# Antibody Fv mutations against a Lactobacillaceae YopX domain protein

The target is a YopX protein domain-containing protein from Lactobacillaceae, possibly represented here by a single domain. The binder is an antibody Fv.

Target sequence: MNYRNGRKINVGDILWAKAARWIVTDNYQMRLIGKEMEFTQTILPAFVEYVGNVHENPELLEADK

Starting Fv: VH: EVQLQESGPGLVKPGGSLSLSCAASGFTFSINRMSWVRQTPERGLEWVAYIKHDGTTSYAPSTVKGRFTVSRDNAKNTLYLQMNSLTSEDTAVYYCAAIVPGRGYFLFYWGQGTLVTVSS VL: DIQMTQSPASLSASVGDRVTITCRASENIYDFLAWYQQKPGKSPKLLVYNDNRLQEGVPSRFSGSGSGTDFSLTISSLQPEDFATYYCQHLLKEPWTFGSGTKLEIK

Predicted starting complex, target first:
């Protein structure tokens, strides 16, 4: 599963889609970043944007109240 | 609580320029995308521009045609819109909007809006 | 650009009625759709995101449905505070266009 630019989508990637940030899970879905219960969806590779990953960009995991 | 407050002058003549600002609080401004949306009774809601956390921008192509510049100052938690070469068709209420992660992650928070009037 | 066709443009209804507002996209937007409520003199308020998810604090009488190109917002039992203008918006790709709005008026 690859981004539009041909890069491989990896577990722990942080995505932008649907006006929100998501994290790629180990079953290659995307989970909404937030303080509430988990919300997962199918990744549509053509419509997601890589914005970082959990190792290099931990600040992108912040969720407001 | 997320708060967005637009400011800027309300009245300008055609051909003139106007700078809007939006003060933001209650969320981590520096990592979130910010947007400008405007509204008229005739055309309804129109997306104008947004700006990513890193300063990368996108503009509605037919509406703004290089006349508008969106920018941000992450140290001051402030979003800006510079509008040049204004016409009467730019008369609208301008909203600052923040896209903030949490429950319901679509254009969550809107400012109260500021009226921009372009009249001769 | 993706056009969002919203109907009806206006609707008269009574408290307690079930109302449905529709929105059609000019191409497949999957579930990249939001619904907003706007009262006079106020900014828009997000009601529904991701097609059918209610924003926190929005009453359960609101529901969104649809997928692809055809979407609807339903209010199951209209309350006095629900008389407002409703807008849809797609968020698939820029520009993020809105529907023209549906004004819901008291009968």
């Amino acid at each position: 599963m690859n981004y539009r630019n041909g890069r491989k989508i990896n577990v722990g990637d942080i995505l932008w889609a649907k006006a929100a940030r998501w994290i790629v899970t180990d079953n290659y879905q995307m989970r909404l970043i937030g303080k509430e219960m988990e919300f997962t969806q199918t990744i549509l590779p053509a419509f997601v944007e890589y914005v970082g990953n959990v190792h290099e960009n931990p600040e992108l995991l912040e969720a407001d109240k | 609580e997320v708060q967005l407050q637009e400011s800027g002058p309300g009245l300008v003549k055609p051909g003139g320029s106007l700078s809007l600002s939006c003060a933001a609080s209650g969320f981590t401004f520096s990592i979130n995308r910010m947007s400008w949306v405007r509204q008229t009774p005739e055309r309804g809601l129109e997306w104008v521009a947004y700006i990513k956390h890193d300063g990368t921008t996108s503009y509605a192509p037919s509406t703004v045609k290089g006349r508008f510049t969106v920018s941000r100052d992450n140290a001051k938690n402030t979003l800006y819109l510079q509008m040049n070469s204004l016409t009467s068709e730019d008369t609208a209420v301008y909203y600052c909007a923040a896209i903030v992660p949490g429950r319901g992650y679509f254009l969550f928070y809107w400012g109260q809006g500021t009226l921009v009037t372009v009249s001769s | 650009d993706i056009q969002m066709t919203q109907s009806p443009a206006s609707l008269s209804a009574s408290v307690g009625d079930r109302v449905t507002i529709t929105c059609r996209a000019s191409e497949n937007i999957y579930d990249f759709l939001a619904w907003y409520q706007q009262k006079p003199g106020k900014s828009p308020k997000l009601l529904v995101y991701n097609d059918n998810r209610l924003q926190e604090g929005v009453p359960s009488r609101f529901s969104g449905s649809g997928s692809g190109t055809d979407f609807s917002l339903t209010i199951s039992s209209l309350q006095p505070e629900d008389f407002a203008t409703y807008y849809c918006q797609h968020l698939l790709k820029e520009p993020w266009t809105f529907g023209s709005g549906t004004k819901l008026e008291i009968k």

The site spans strands bearing Trp16, Arg21, Phe39 and Glu49, neighbouring loops, a helical stretch at Glu59 and Leu60, and the C-terminal tail. Target residues carry no prefix, while H: and L: mark the binder's heavy and light chains, each numbered sequentially rather than by an antibody scheme.

All structures and effects on binding are computed, not measured. Each mutant is compared with the parent sequence, the best design so far, which changes only where stated.

## H:R33W, H:P101L, L:Y30R and L:D31E

These mutations alter CDR-H1, CDR-H3 and CDR-L1. The starting Fv has no reliable binding pose, so the original residues have no assignable contacts. Benchmarked against the parent sequence, the mutant ranks lower for predicted binding. Its placement is also uncertain, leaving no structural explanation.

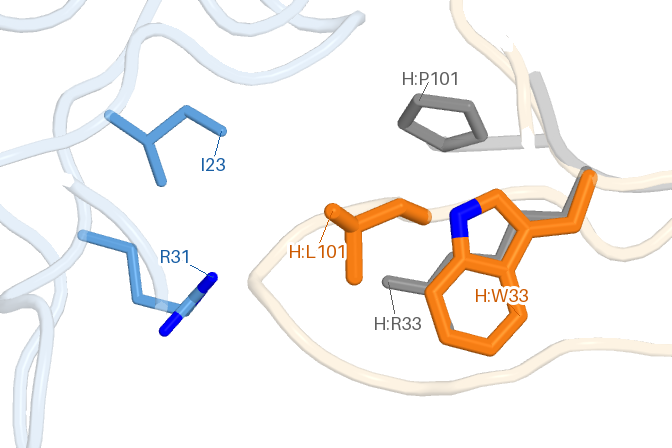
H:P101L and H:R33W with target Ile23 and Arg31, the old binder overlaid on the new pose (old side chains gray, new orange, target blue). Here and below, any dashes link polar atoms that lie close in one sampled model; only those that persist from model to model count as bonds in the text.

## H:I99E, H:P101V, H:Y105H and L:N50S

Three CDR-H3 residues and one in CDR-L2 change, again with no known contacts. Should these mutations be made, recognition of the target is predicted to improve.

A defined pose emerges. H:Glu99 lies against Trp16 and forms a salt bridge with Arg21, while H:Val101 meets Arg21, Ile33, Glu62 and Ala63. H:His105 grazes Ala19 and Ala20, and L:Ser50 grazes Lys18 and Gln41. The charge pair and valine packing plausibly anchor CDR-H3, though no mutation is isolated. All four carry forward.

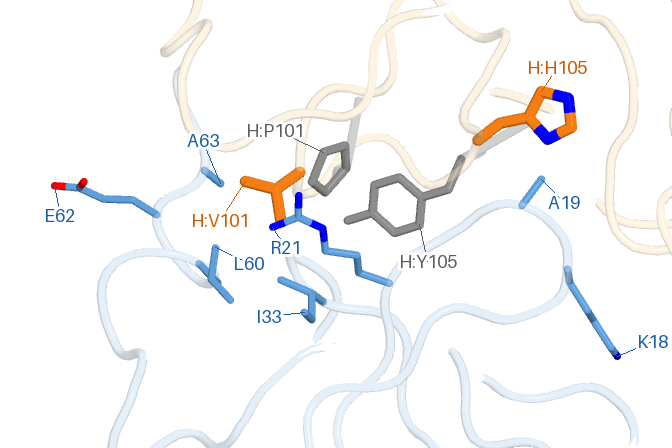
H:P101V and H:Y105H with target Lys18, Ala19, Arg21, Ile33 and Glu62.

## H:I31F and H:H53R

In CDR-H1, H:Ile31 rests against Glu59, Leu60 and Glu62 and hydrogen-bonds to Arg21 through its backbone. H:His53 of CDR-H2 also contacts Leu60. The binder bearing both mutations is expected to engage the target far less tightly than the parent sequence does. The pose becomes unreliable, perhaps because two larger side chains crowd the helix.

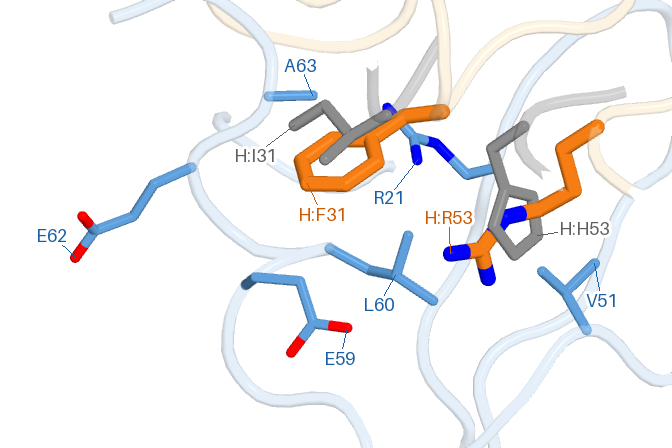
H:I31F and H:H53R with target Arg21, Glu59, Leu60 and Glu62.

## H:I31F

Here phenylalanine alone replaces the isoleucine beside Glu59, Leu60 and Glu62. The modelled interaction loses strength against the parent sequence, and the pose is again unresolved. A rigid ring probably fits this spot less well than a branched aliphatic chain. The larger drop in the double mutant suggests that H:H53R adds its own cost.

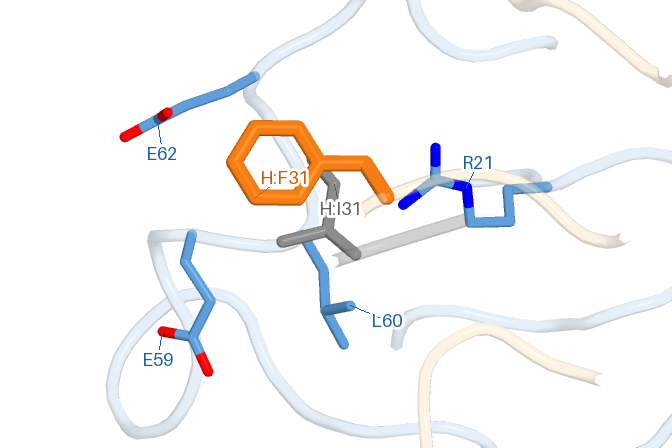
H:I31F with target Arg21, Glu59, Leu60 and Glu62.

## L:F32R and L:R53Y

L:Phe32 of CDR-L1 sits against Lys18, Leu44 and Phe47, and L:Arg53 of CDR-L2 against Phe39. Compared with the parent sequence, this mutant ranks far lower for predicted binding and cannot be placed with confidence. Arginine would bring positive charge to a hydrophobic patch beside a lysine, a likely mismatch, although L:R53Y may contribute.

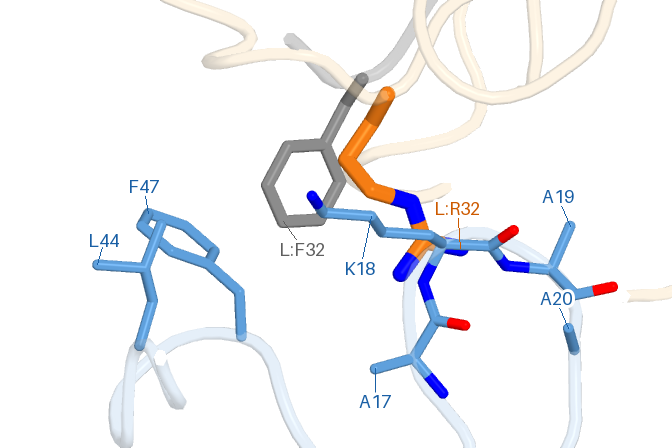
L:F32R overlaid on the parent pose, with target Lys18, Leu44 and Phe47.

## H:R103Q and L:Y30Q

H:Arg103 in CDR-H3 brushes Asp64 and Lys65, while L:Tyr30 in CDR-L1 covers Leu44 and Phe47. With both changed to glutamine, predicted recognition deteriorates sharply and no dependable pose remains. Losing aromatic cover of the hydrophobic patch, or positive charge near Asp64, could be responsible.

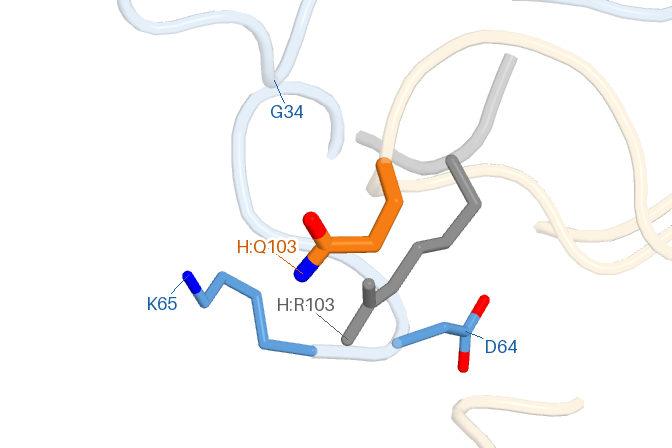
H:R103Q with target Gly34, Asp64 and Lys65.

## H:V101I and L:L91F

H:Val101 fits among Arg21, Ile33, Glu62 and Ala63, and L:Leu91 of CDR-L3 touches Ala19. The binder bearing these mutations is predicted to hold the target far less tightly than the parent sequence does. Its orientation is uncertain. Both changes add hydrophobic bulk, so space may be limited at one or both positions.

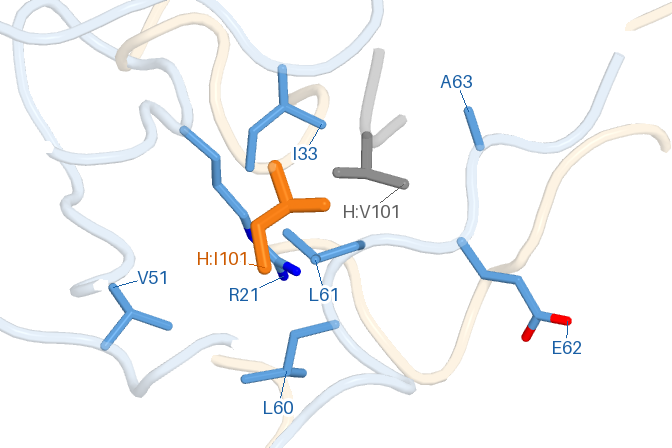
H:V101I overlaid on the parent pose, with target Arg21, Ile33, Glu62 and Ala63.

## H:G102E and H:F106Y

Within CDR-H3, H:Gly102 skims Ile33, Gly34, Lys35 and Ala63. H:Phe106 contacts Trp16 and Ala19, sharing a backbone hydrogen bond with the latter. The mutant's computed interaction loses much of the parent's strength, and no clear pose survives. Glutamate may restrict the loop or repel the acidic tail, and the added hydroxyl may lack a partner.

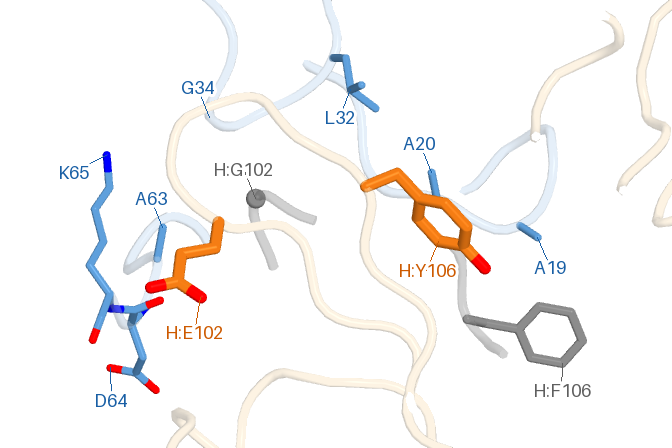
H:F106Y and H:G102E overlaid on the parent pose, with target Ala19, Gly34, Ala63 and Asp64.

## H:I31F, H:G104S, H:H105Y and L:S50N

H:Ile31 sits against the helix. H:Gly104 and H:His105 lightly touch Ala19 and Ala20, the glycine also reaching Leu32, and L:Ser50 grazes Lys18 and Gln41. Set against the parent sequence, the mutant ranks far lower for predicted binding, without a trustworthy pose. H:I31F is already unfavorable alone, and the other changes, two of them reversions, probably add to the loss.

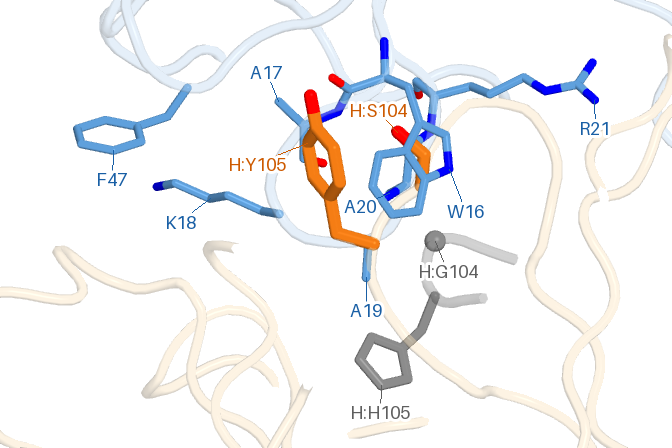
H:H105Y and H:G104S overlaid on the parent pose, with target Lys18, Ala19 and Ala20.

## H:N32H

H:Asn32 in CDR-H1 makes only glancing contact with Arg21. Should it become histidine, recognition is expected to deteriorate greatly, with the pose no longer defined. So light a contact does not explain the loss, though the ring might crowd Arg21 or reshape the loop.

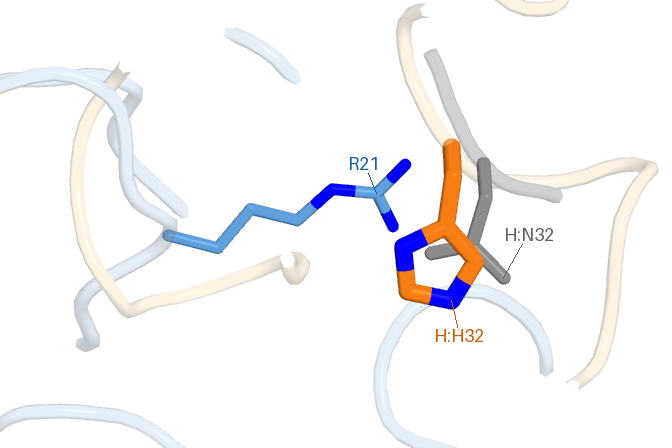
H:N32H overlaid on the parent pose, with target Arg21.

## H:R103P, H:G104I, L:F32Y and L:L91Y

H:Arg103 skims the tail, and H:Gly104 skims Ala19, Ala20 and Leu32. L:Phe32 meets Lys18, Leu44 and Phe47, with L:Leu91 against Ala19. The binder bearing all four mutations engages the target far less tightly in the prediction than the parent sequence does, and its placement is doubtful. Proline and isoleucine may stiffen CDR-H3, while the tyrosines add bulk and polarity at largely nonpolar contacts.

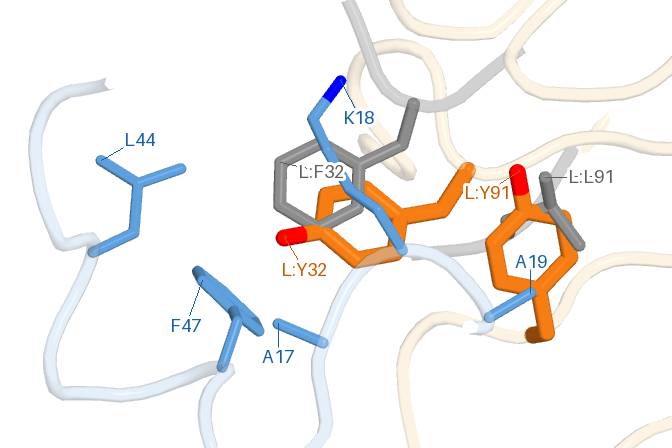
L:F32Y and L:L91Y with target Lys18, Ala19, Leu44 and Phe47.

## H:G104R and H:F106V

H:Gly104 passes close to Ala19, Ala20 and Leu32, and H:Phe106 leans on Trp16 and Ala19. The modelled interaction is much weaker than that of the parent sequence, with no settled pose. Valine gives up aromatic surface. Serine, isoleucine and arginine at H:104 all accompany large losses, suggesting that glycine suits this turn, though none is tested alone.

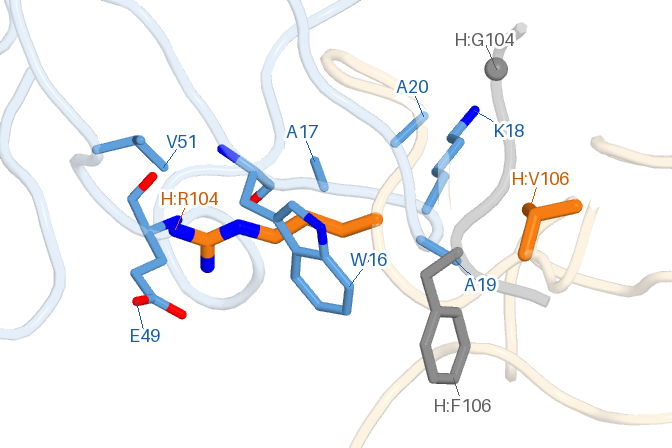
H:G104R and H:F106V overlaid on the parent pose, with target Trp16, Ala19 and Ala20.

## L:Y30F and L:S50R

L:Tyr30 lies over Leu44 and Phe47, and L:Ser50 just reaches Lys18 and Gln41. Benchmarked against the parent sequence, this mutant ranks far lower for predicted binding and lacks a credible pose. Phenylalanine preserves the ring, so a long cation beside Lys18 is the likelier problem, but the missing hydroxyl could also matter.

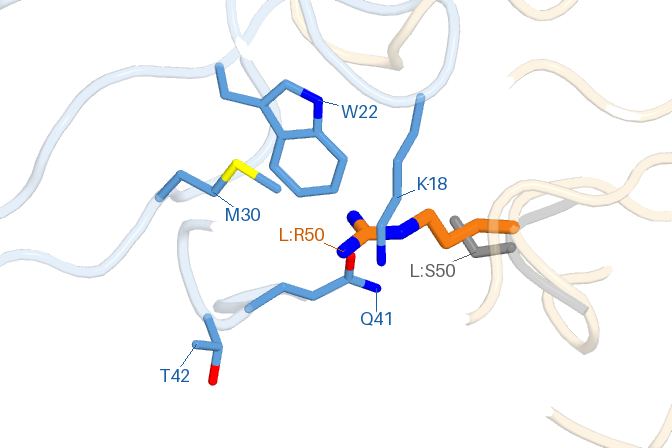
L:S50R overlaid on the parent pose, with target Lys18, Trp22 and Gln41.

## L:Y49S

L:Tyr49, a framework residue just before CDR-L2, brushes Leu32 and Phe39. Should it become serine, recognition of the target is predicted to improve greatly.

The serine makes no persistent target contact. Nearby L:Asp51, however, gains a salt bridge with Lys18 and both hydrogen-bonds to and rests against Gln41, while H:Phe106 loses its packing against Ala19. Removing the ring probably lets CDR-L2 settle closer to these polar partners. This mutant becomes the parent sequence.

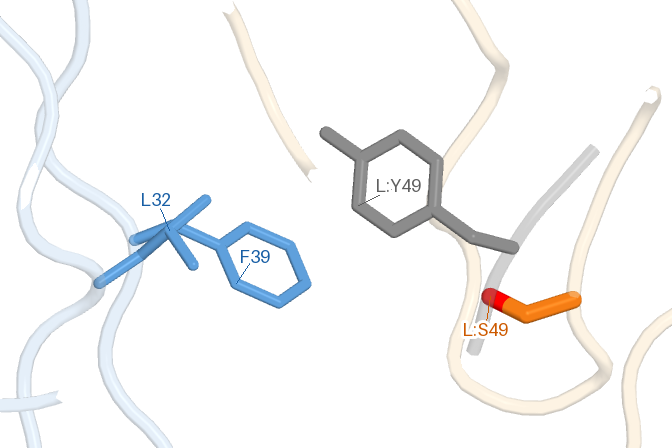
L:Y49S with target Leu32 and Phe39.

## H:F27A, H:T28V, H:F108Y and L:R53N

In CDR-H1, H:Phe27 grazes Asp64, and H:Thr28 hydrogen-bonds to it through backbone and side chain. H:Phe108 in CDR-H3 has no lasting target contact. L:Arg53 now lies along Lys18, Trp22 and Phe39, hydrogen-bonding to the Lys18 backbone.

The binder bearing these mutations is expected to engage far less tightly than the parent sequence does, and its pose is indeterminate. Valine lacks threonine's hydroxyl, asparagine lacks arginine's reach, and alanine may undermine CDR-H1. Any of these could contribute.

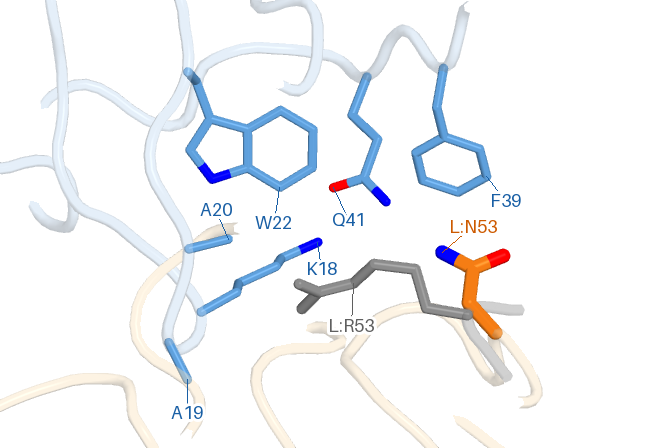
L:R53N overlaid on the parent pose, with target Lys18, Trp22 and Phe39.

## H:V101P and H:L107R

In CDR-H3, H:Val101 now contacts Arg21 and Ile33, while H:Leu107 has no consistent target partner. The mutant's predicted interaction gains strength over the parent sequence.

H:Pro101 keeps both contacts and adds Ala63 and a backbone hydrogen bond with Asp64. H:Arg107 forms a salt bridge with Asp64. Elsewhere, H:Thr28 gains a hydrogen bond to Glu62 and H:Tyr50 one to Glu49, while Trp16 loses its hydrogen bond to H:Glu99 and its contact with L:Trp96. Together the mutations appear to secure the acidic tail. Proline is the starting residue, so valine is evidently not essential to the pose. Both mutations carry forward.

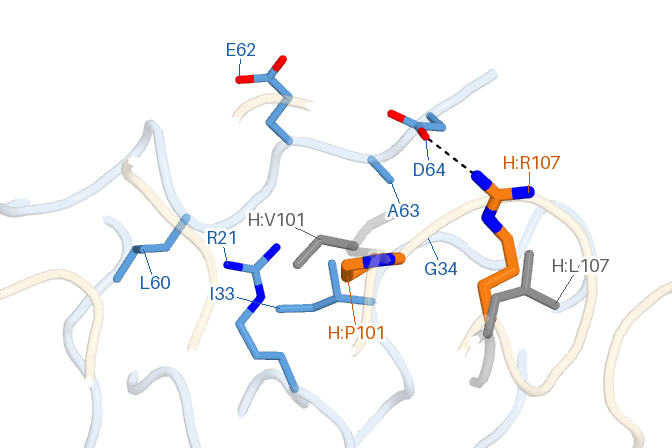
H:V101P and H:L107R with target Arg21, Ile33, Ala63 and Asp64.

## H:R33M and H:H105R

H:Arg33 in CDR-H1 lies against Trp16 and forms a salt bridge with Glu49. H:His105 now rests on Lys35 and Phe39. Measured against the parent's prediction, the mutant ranks lower for computed binding.

Methionine retains the Trp16 contact but not the salt bridge, and H:Arg105 finds no stable partner, possibly repelled by Lys35. H:Thr28 and H:Ile31 also lose Glu62. A restored salt bridge between H:Glu99 and Arg21, and new L:Arg53 contacts with Trp22 and Leu32, apparently do not compensate.

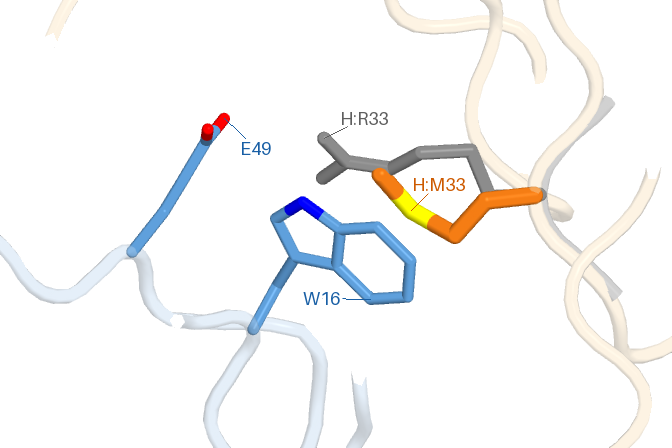
H:R33M with target Trp16 and Glu49.

## H:E99F and L:S49Y

H:Glu99 sits against Trp16 and Ala20, while L:Ser49 stays clear of the target. Should both mutations be made, predicted recognition deteriorates sharply.

H:Phe99 meets Trp16 and Ala19. L:Tyr49 contacts Lys18, Trp22 and Phe39 and hydrogen-bonds to the Lys18 backbone. New hydrogen bonds reach Arg21, Trp16 and Lys35, but H:Tyr50 loses its hydrogen bond to Glu49, H:Lys52 its packing there, and H:Thr28 its packing against Glu62. The rings probably shift the Fv off these acidic anchors. The result agrees with the earlier gain from L:Y49S, though H:E99F may share the cost.

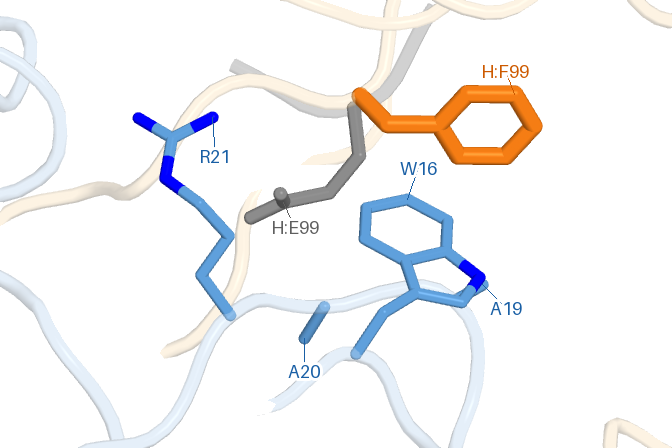
H:E99F with target Trp16, Ala19, Ala20 and Arg21.

## The resulting design

The best design overall is the H:V101P and H:L107R mutant. It differs from the start by H:I99E, H:Y105H, H:L107R, L:Y49S and L:N50S, has a confidently modelled interface, and ranks far higher for predicted binding.

Final Fv: VH: EVQLQESGPGLVKPGGSLSLSCAASGFTFSINRMSWVRQTPERGLEWVAYIKHDGTTSYAPSTVKGRFTVSRDNAKNTLYLQMNSLTSEDTAVYYCAAEVPGRGHFRFYWGQGTLVTVSS VL: DIQMTQSPASLSASVGDRVTITCRASENIYDFLAWYQQKPGKSPKLLVSSDNRLQEGVPSRFSGSGSGTDFSLTISSLQPEDFATYYCQHLLKEPWTFGSGTKLEIK

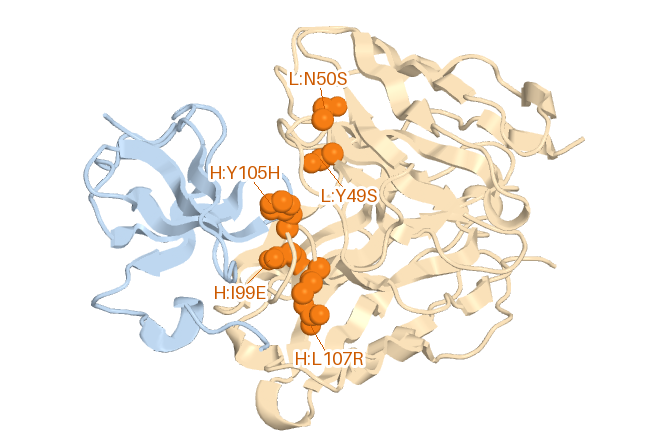
The final complex, with the target pale blue, the binder pale orange and side chains that differ from the start as orange spheres.

## What this target wants from a binder

The predictions favor a heavy chain that meets the target's acids with cations and hydrogen-bond donors: H:Arg33, H:Lys52 and H:Tyr50 at Glu49, H:Arg107 at Asp64, and H:Thr28 at Glu62. They also favor aliphatic H:Ile31 and H:His53 beside Leu60, H:Glu99 against Trp16, compact H:Pro101 between Arg21 and Ile33, and H:His105 at Lys35 and Phe39.

On the light chain, they favor acids at L:31 and L:51 to pair with Lys18, and the long L:Arg53 to span Lys18 and Phe39. Aromatic L:Tyr30 and L:Phe32, with L:Leu92, cover the Leu44 and Phe47 patch, and L:Leu91 fits beside Ala19. A small residue at L:49 appears to leave CDR-L2 room to approach.

The clearest things to avoid, each isolated by a single mutation, are phenylalanine at H:31, histidine at H:32 and tyrosine at L:49. More tentatively, since the evidence comes from combined mutations, the predictions disfavor replacing the glycines at H:102 and H:104, enlarging L:91, or placing arginine at L:32 or L:50 beside Lys18.